The target is a bacterial nucleotidyltransferase domain-containing protein.

Target sequence: MLDKETVVKLAERYALEVVKMLNPQAVVLFGSYAKGTAKVDSDIDIAVILNDFTGDYLEIYKQLYRLRRNISADIEPVLLDSSRDDSGFVAEVLKTGQILGTHSN

Starting nanobody, numbered sequentially rather than by an antibody scheme: QVQLVESGGGLVQPGGSLRLSCAASGFTFAIRFMIWVRQAPGKGPEWIAYIHYDGTSKRDDSTKGRFTISRDNAKNTLYLQMTSLKPEDTALYYCAREVDDDDRFGYRGPGTQVTVSS

Backbone model:
């Protein structure tokens, strides 16, 4: 199991690349590492939050998985759209997760 | 550990229907992007349909609207409803949750065979 400091550094590196690629609304570390409940085989869960996405989810996921190749295979991206949050999951991630990056103008 | 197990394949006549299932375990299924892929003998893998965590889905145009993807997050199960089956639909069908830009599909099951033959 990676320690939390190492996980955050890997997640921050990933978030920088995601911001360059997509300029998302936010990139957020969530899940077990953000909660402090991670175990040996835990994923590094990264939410990539967009607003009103109109593209093709498959093409973006291909790019998100490509970006992790030089960083960590434990990174699991989850693409979210803040304009489509009927379940409240995006709001919960933003409330409880660790913000790693936000869009820039 | 991550497991995906497909079922529901078999031999079917042209024009028939099948419903494939993919049972997921070892990960939080409800938040994951999921995809159905097929691979015919001697060909590379071909994505068929995907479904996002919020239920948003898309089908590849090659199936001409005959296949419908769905998910049941309470049962950790992904589905593919296939109708109007044709011999060219004969392939190994599997679900996956990872994809890269080389069309490699990771964290996939062993697949279920669909054979369409008169």
């Amino acid at each position: 199991m990676l320690d939390k400091e190492t996980v955050v550094k890997l997640a921050e590196r990933y978030a920088l690349e995601v911001v360059k690629m997509l300029n998302p609304q936010a990139v957020v570390l969530f899940g077990s590492y953000a909660k402090g409940t991670a175990k040996v085989d835990s994923d590094i869960d990264i939410a990539v939050i967009l607003n009103d996405f109109t593209g093709d989810y498959l093409e973006i996921y291909k790019q998100l998985y490509r970006l992790r190749r030089n960083i960590s295979a434990d990174i699991e991206p989850v693409l979210l759209d803040s304009s489509r949050d009927d379940s409240g999951f995006v709001a919960e991630v933003l409330k409880t997760g660790q913000i790693l990056g936000t869009h820039s103008n | 550990q991550v497991q995906l197990v497909e079922s529901g394949g078999g031999l079917v006549q042209p024009g028939g229907s099948l419903r494939l299932s993919c049972a997921a375990s070892g990960f939080t299924f409800a938040i994951r992007f999921m995809i159905w892929v097929r691979q015919a003998p001697g060909k590379g893998p071909e994505w068929i349909a995907y479904i996002h965590y919020d239920g948003t889905s898309k089908r590849d145009d090659s199936t001409k609207g005959r296949f419908t993807i769905s998910r049941d997050n309470a049962k950790n199960t992904l589905y593919l409803q296939m109708t109007s089956l044709k011999p060219e639909d004969t392939a190994l069908y599997y679900c996956a949750r990872e994809v890269d830009d080389d069309d490699r599909f990771g964290y996939r099951g062993p697949g279920t065979q669909v054979t369409v033959s008169s």

All structures and outcomes here are computed rather than measured, so real binding may differ.

## Step 1: Phe33Tyr and Val99Trp

We begin with Phe33Tyr in CDR1 and Val99Trp in CDR3, which are predicted to weaken binding greatly against our reference, the starting nanobody. Residue 33 keeps the target's Tyr61 but trades Tyr57 and Leu58 for Tyr65. The tryptophan also leaves Leu58, and binder Asp103 loses its salt bridge to target Lys62. The larger side chains may fit this helix poorly, though we cannot separate their effects.

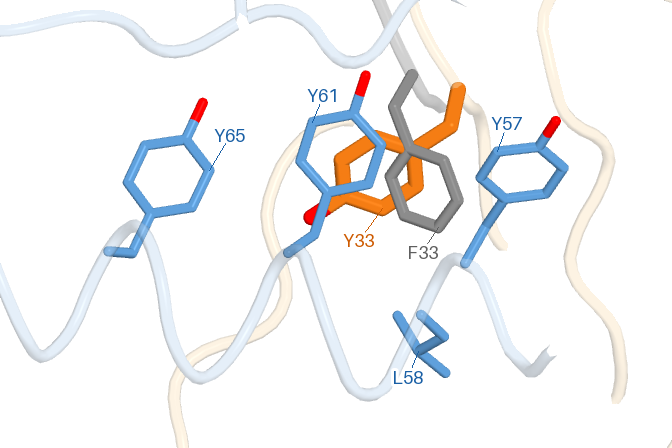
Phe33Tyr, with the old side chain gray, the new one orange, and target Tyr57, Leu58, Tyr61 and Tyr65 blue. Dashes in these pictures mark polar contacts in a single prediction; the text goes by what most predictions agree on, which may be fewer bonds.

## Step 2: Phe33Leu and Asp101Glu

Phe33Leu with Asp101Glu in CDR3 leaves predicted binding about the same, so the reference stays. Leucine preserves the contacts with target Tyr57, Leu58 and Tyr61, suggesting that a hydrophobic side chain can serve here without a ring. Glu101 keeps the salt bridge to target Arg69 but loses the one to Arg66.

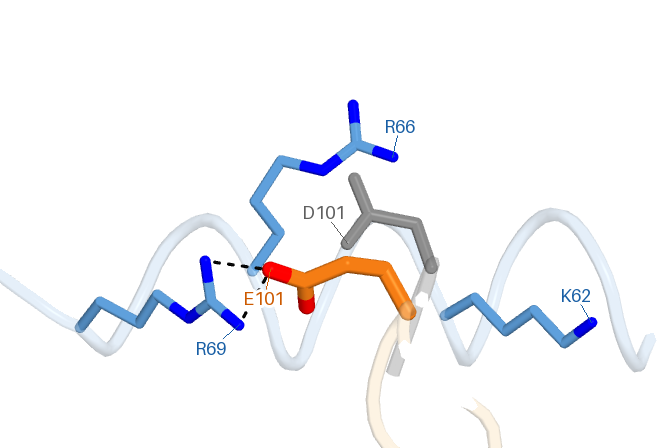
Asp101Glu beside target Lys62, Arg66 and Arg69.

## Step 3: Tyr50Leu

Tyr50Leu, in CDR2, is predicted to destabilize the complex severely. The tyrosine hydrogen-bonds to target Asp56 and lies against Tyr57 and Leu58, whereas leucine reaches only Leu58. Shorter and lacking a hydroxyl, it probably cannot cover this partly polar patch.

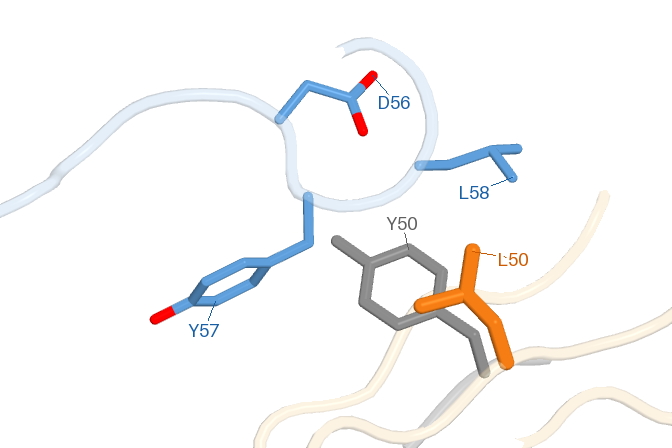
Tyr50Leu with target Asp56, Tyr57 and Leu58.

## Step 4: Lys58His and Val99Phe

Together, Lys58His in CDR2 and Val99Phe are predicted to weaken binding sharply. Phenylalanine adds target Tyr61 and Tyr65 to the valine's contacts, but histidine gives up the lysine's salt bridge to target Asp56. Binder Arg97 and Asp102 also lose salt bridges. The lost charge pairing may outweigh the extra packing, or the ring itself may be unwelcome.

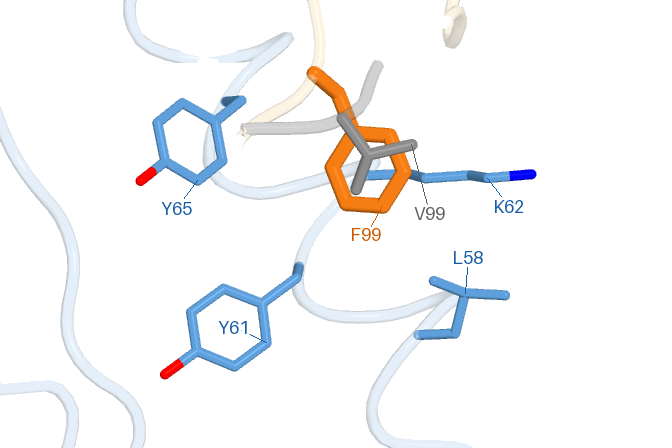
Val99Phe against target Leu58, Tyr61, Lys62 and Tyr65.

## Step 5: Ala30Gly and Asp101Glu

With Ala30Gly in CDR1 and Asp101Glu, predicted stability is essentially unchanged, and neither is kept. Residue 30 has no lasting contact with the target in either form. Glu101 this time pairs with target Arg66 and releases Arg69, so the acid appears able to use either arginine.

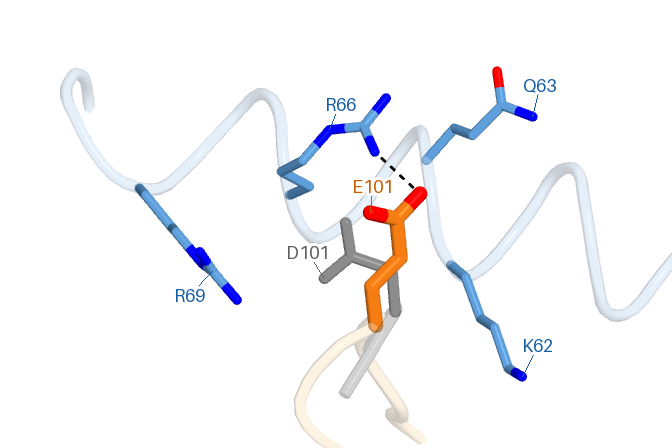
Asp101Glu near target Lys62, Gln63, Arg66 and Arg69.

## Step 6: His52Tyr

Next comes His52Tyr in CDR2, which is predicted to weaken binding. Tyrosine retains the hydrogen bond to the target backbone at Leu79 and adds another at Leu80, but loses contact with Tyr61. That loss, or the extra bulk, may cost more than the new bond returns.

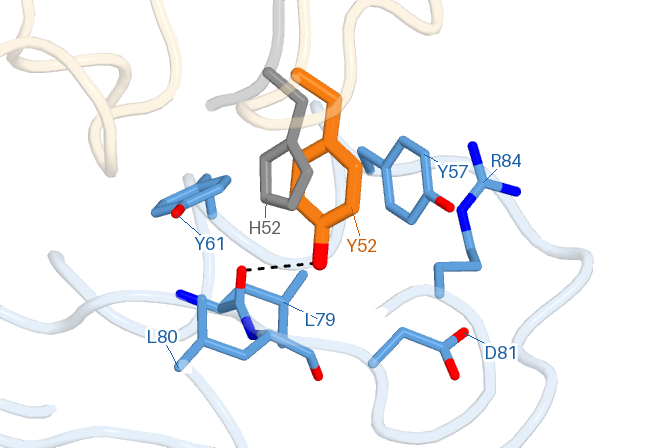
His52Tyr among target Tyr57, Tyr61, Leu79 and Leu80.

## Step 7: Glu98Phe

The CDR3 mutation Glu98Phe is predicted to stabilize the complex, and this design becomes the reference. Glutamate touches target Tyr65 and pairs with Arg68, but also sits near the like charge of Glu76. Phenylalanine instead settles against the target's Leu58, Tyr61, Lys62 and Tyr65, with its backbone hydrogen-bonded to Tyr65. Relieving the repulsion and covering this helical face plausibly repay the lost salt bridge.

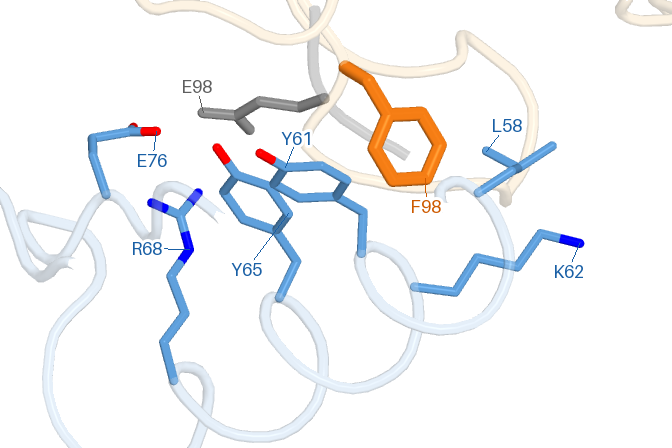
Glu98Phe with target Leu58, Tyr61, Lys62, Tyr65, Arg68 and Glu76.

## Step 8: Tyr50Phe

Against the new reference, Tyr50Phe is predicted to weaken binding greatly. The ring still rests on target Tyr57 and Leu58, but the hydrogen bonds to Asp56 and the Tyr57 backbone disappear. Only the hydroxyl is removed, so these bonds look important, although some CDR3 contacts also shift.

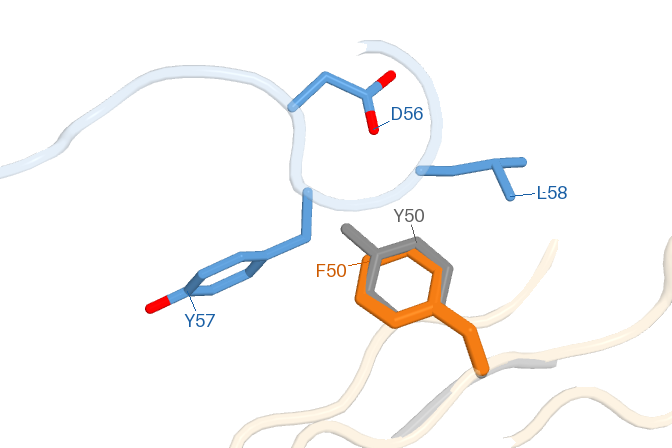
Tyr50Phe beside target Asp56, Tyr57 and Leu58.

## Step 9: Asp54Asn and Asp101Ser

Combining Asp54Asn in CDR2 with Asp101Ser is predicted to destabilize the complex. Asparagine only grazes target Arg84, where aspartate forms a salt bridge, and serine touches target Arg66 without the former charge pairing. Neutral residues seem to suit these arginines less well, but either mutation could be responsible.

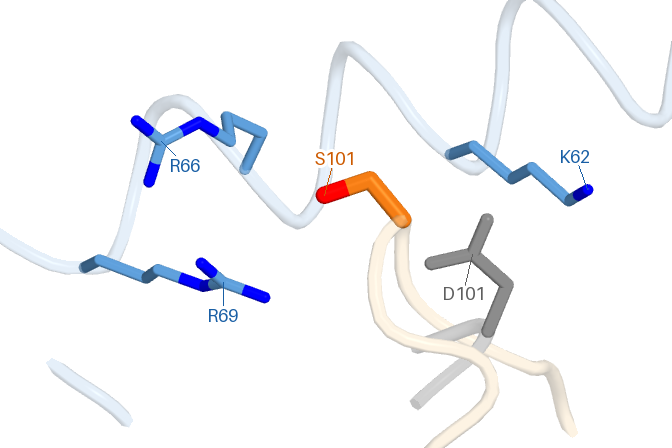
Asp101Ser, with the old binder overlaid on the new pose, near target Lys62, Arg66 and Arg69.

## Step 10: Tyr50Ile

For Tyr50Ile, the prediction is a much less stable complex. Isoleucine holds on to target Leu58 alone, losing the hydrogen bonds and the contact with Tyr57. New contacts elsewhere, including binder Ile31 against target Val78, apparently cannot compensate.

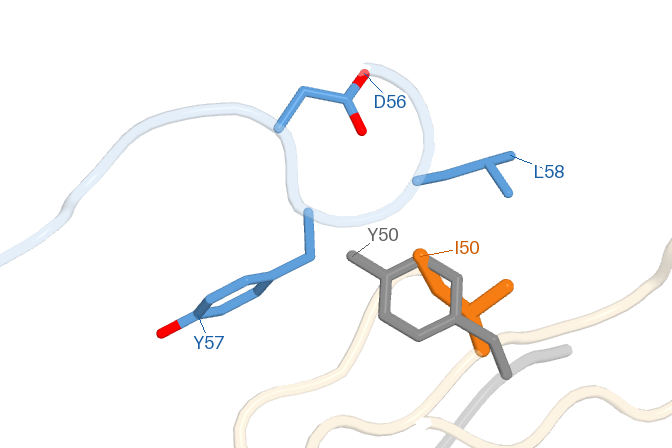
Tyr50Ile facing target Asp56, Tyr57 and Leu58.

## Step 11: Asp100Tyr and Asp101Gln

In CDR3, Asp100Tyr and Asp101Gln are jointly predicted to weaken binding. The salt bridges to target Arg69 and Arg66 go. Tyrosine lies along target Lys62, Tyr65 and Arg66 and hydrogen-bonds to the last, while glutamine merely brushes Arg68. This basic stretch probably prefers a loop with negative charge.

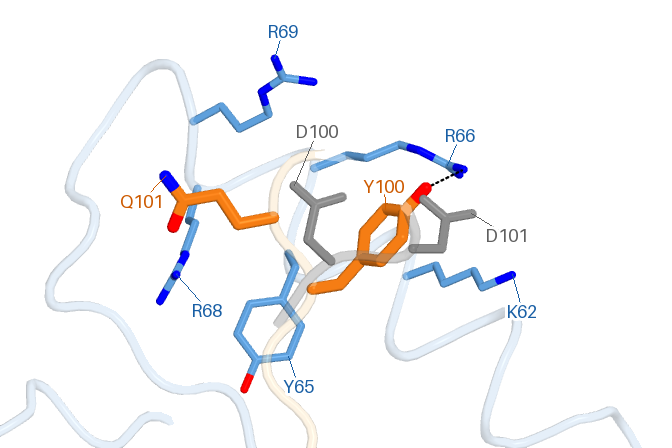
Asp100Tyr and Asp101Gln with target Lys62, Tyr65, Arg66, Arg68 and Arg69.

## Step 12: Asp101Glu

On its own, Asp101Glu makes no appreciable difference to predicted binding, and the reference keeps aspartate. Glutamate retains target Lys62 and Arg66 as partners and adds a salt bridge to Arg69. Charge seems to matter more here than side-chain length.

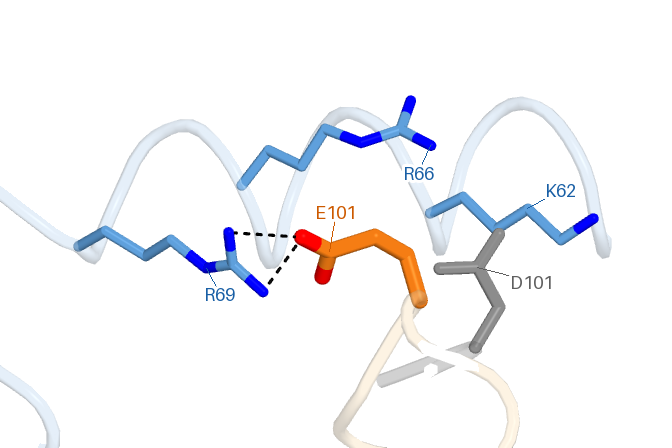
Asp101Glu alongside target Lys62, Arg66 and Arg69.

## Step 13: Phe33Tyr

Phe33Tyr, now alone, is predicted to destabilize the complex. The ring stays against target Leu58 and Tyr61 but leaves Tyr57, and binder Tyr53 parts from target Phe89. A hydroxyl may be hard to accommodate in this hydrophobic contact, which fits the earlier tolerance of leucine.

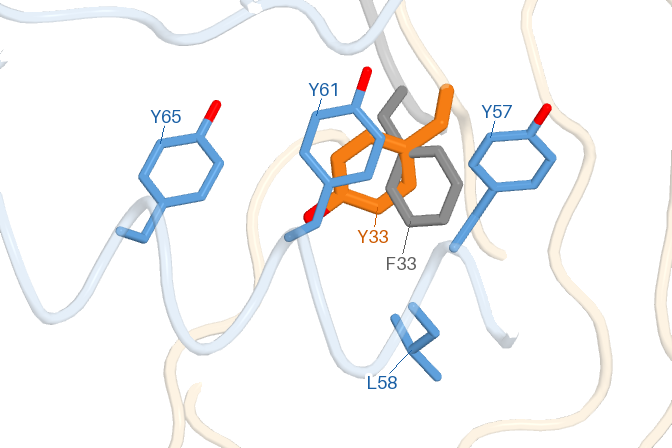
Phe33Tyr among target Tyr57, Leu58, Tyr61 and Tyr65.

## Step 14: His52Asn and Thr56Ile

The CDR2 pair His52Asn and Thr56Ile is predicted to strengthen binding, and both join Glu98Phe in the reference. Asparagine keeps the contact with target Tyr57 and the bond to the Leu79 backbone, and now hydrogen-bonds to Tyr61. Isoleucine touches target Tyr57, as threonine does, and also leans on Arg84. A compact polar group and added hydrophobic surface could each help, and we cannot assign the credit.

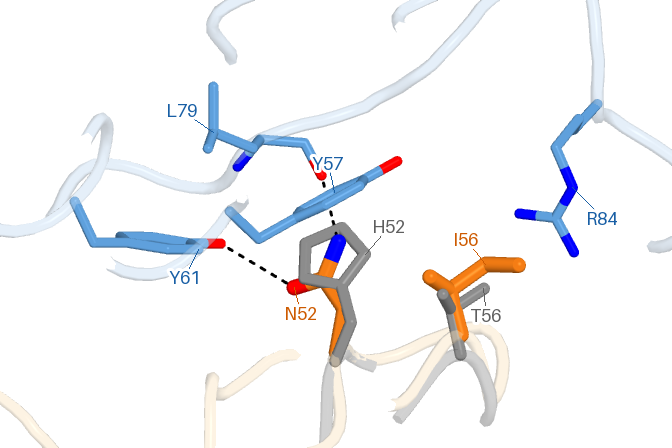
His52Asn and Thr56Ile with target Tyr57, Tyr61, Leu79 and Arg84.

## Step 15: Phe98Ile

After Phe98Ile, the complex is predicted to be about as stable as before, so phenylalanine stays. Isoleucine contacts only target Tyr61 and Tyr65, while binder Asp103 gains a salt bridge to target Lys62. Perhaps position 98 mainly needs an uncharged, hydrophobic group against these tyrosines.

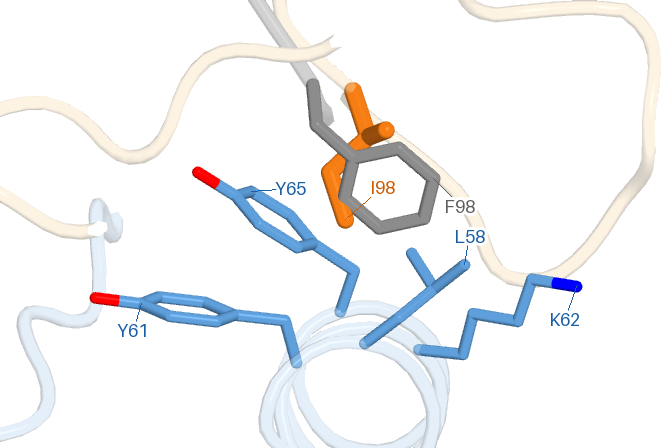
Phe98Ile near target Leu58, Tyr61, Lys62 and Tyr65.

## Step 16: Arg97Val

Binding is predicted to weaken with Arg97Val in CDR3. Arginine bridges to target Asp43 and Glu76, whereas the short, neutral valine finds no steady partner. Binder Arg32 picks up a salt bridge to Glu76, but that seems insufficient for this acidic patch.

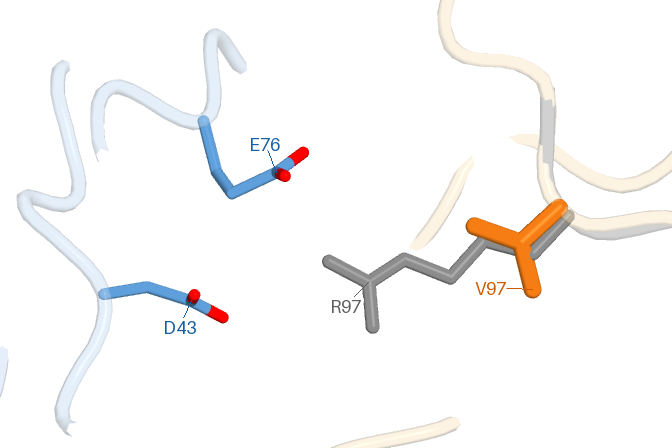
Arg97Val opposite target Asp43 and Glu76.

## Step 17: Tyr50Arg and Tyr53Gly

Tyr50Arg and Tyr53Gly, both in CDR2, are predicted to destabilize the complex greatly. Arginine pairs with target Asp56 but loses Tyr57, and binder Lys58 loses its own bridge to Asp56, so the charge pair is merely exchanged. Glycine abandons the contacts with target Leu80 and Phe89. Removing either ring could contribute.

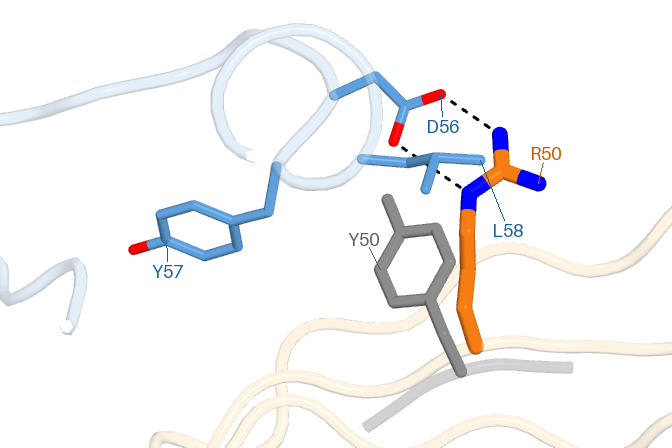
Tyr50Arg with target Asp56, Tyr57 and Leu58.

## Step 18: Ile31Val and Tyr50Met

Ile31Val in CDR1 with Tyr50Met gives far weaker predicted binding. The shorter valine keeps target Phe89 but loses Phe30, and methionine retains only target Leu58. Earlier single mutations make the loss of Tyr50 the likelier cause, though valine may add to it.

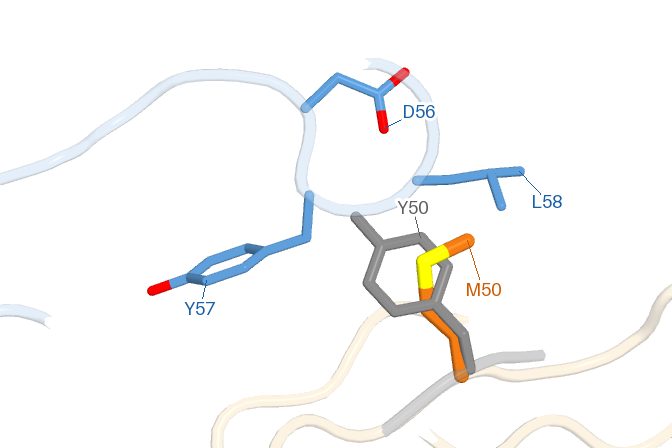
Tyr50Met beside target Asp56, Tyr57 and Leu58.

## What this target wants from a binder

The best design is the reference from step 14, carrying His52Asn, Thr56Ile and Glu98Phe. It is predicted to bind far more strongly than the starting nanobody, and its interface is modelled with confidence.

Final sequence: QVQLVESGGGLVQPGGSLRLSCAASGFTFAIRFMIWVRQAPGKGPEWIAYINYDGISKRDDSTKGRFTISRDNAKNTLYLQMTSLKPEDTALYYCARFVDDDDRFGYRGPGTQVTVSS

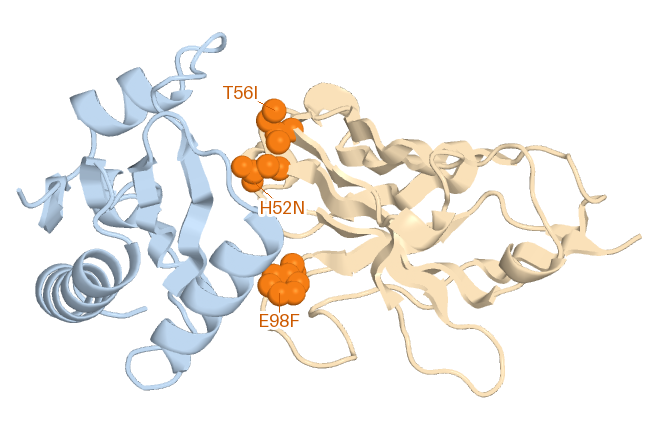
The whole final complex, with the target pale blue, the binder pale orange and the side chains that differ from the start as orange spheres.

Above all, the predictions favor tyrosine at binder position 50, with its ring against target Tyr57 and Leu58 and its hydroxyl bonded to Asp56. Along the adjoining helix they favor hydrophobic residues: phenylalanine or apparently leucine at binder position 33, and phenylalanine or isoleucine at 98. In CDR2, compact, polar Asn52 and hydrophobic Ile56 are favored as a pair.

Around this core, the predictions favor complementary charges, with binder Arg97 facing target Asp43 and Glu76, and acidic residues at 100 and 101 near the target's helical arginines. Keeping binder Ile31, Tyr53, Asp54 and Lys58 looks prudent, although each is changed only in combination. The predictions argue against replacing Tyr50, placing tyrosine at 33 or 52, leaving glutamate at 98 beside target Glu76 and, less certainly, putting a large aromatic at 99.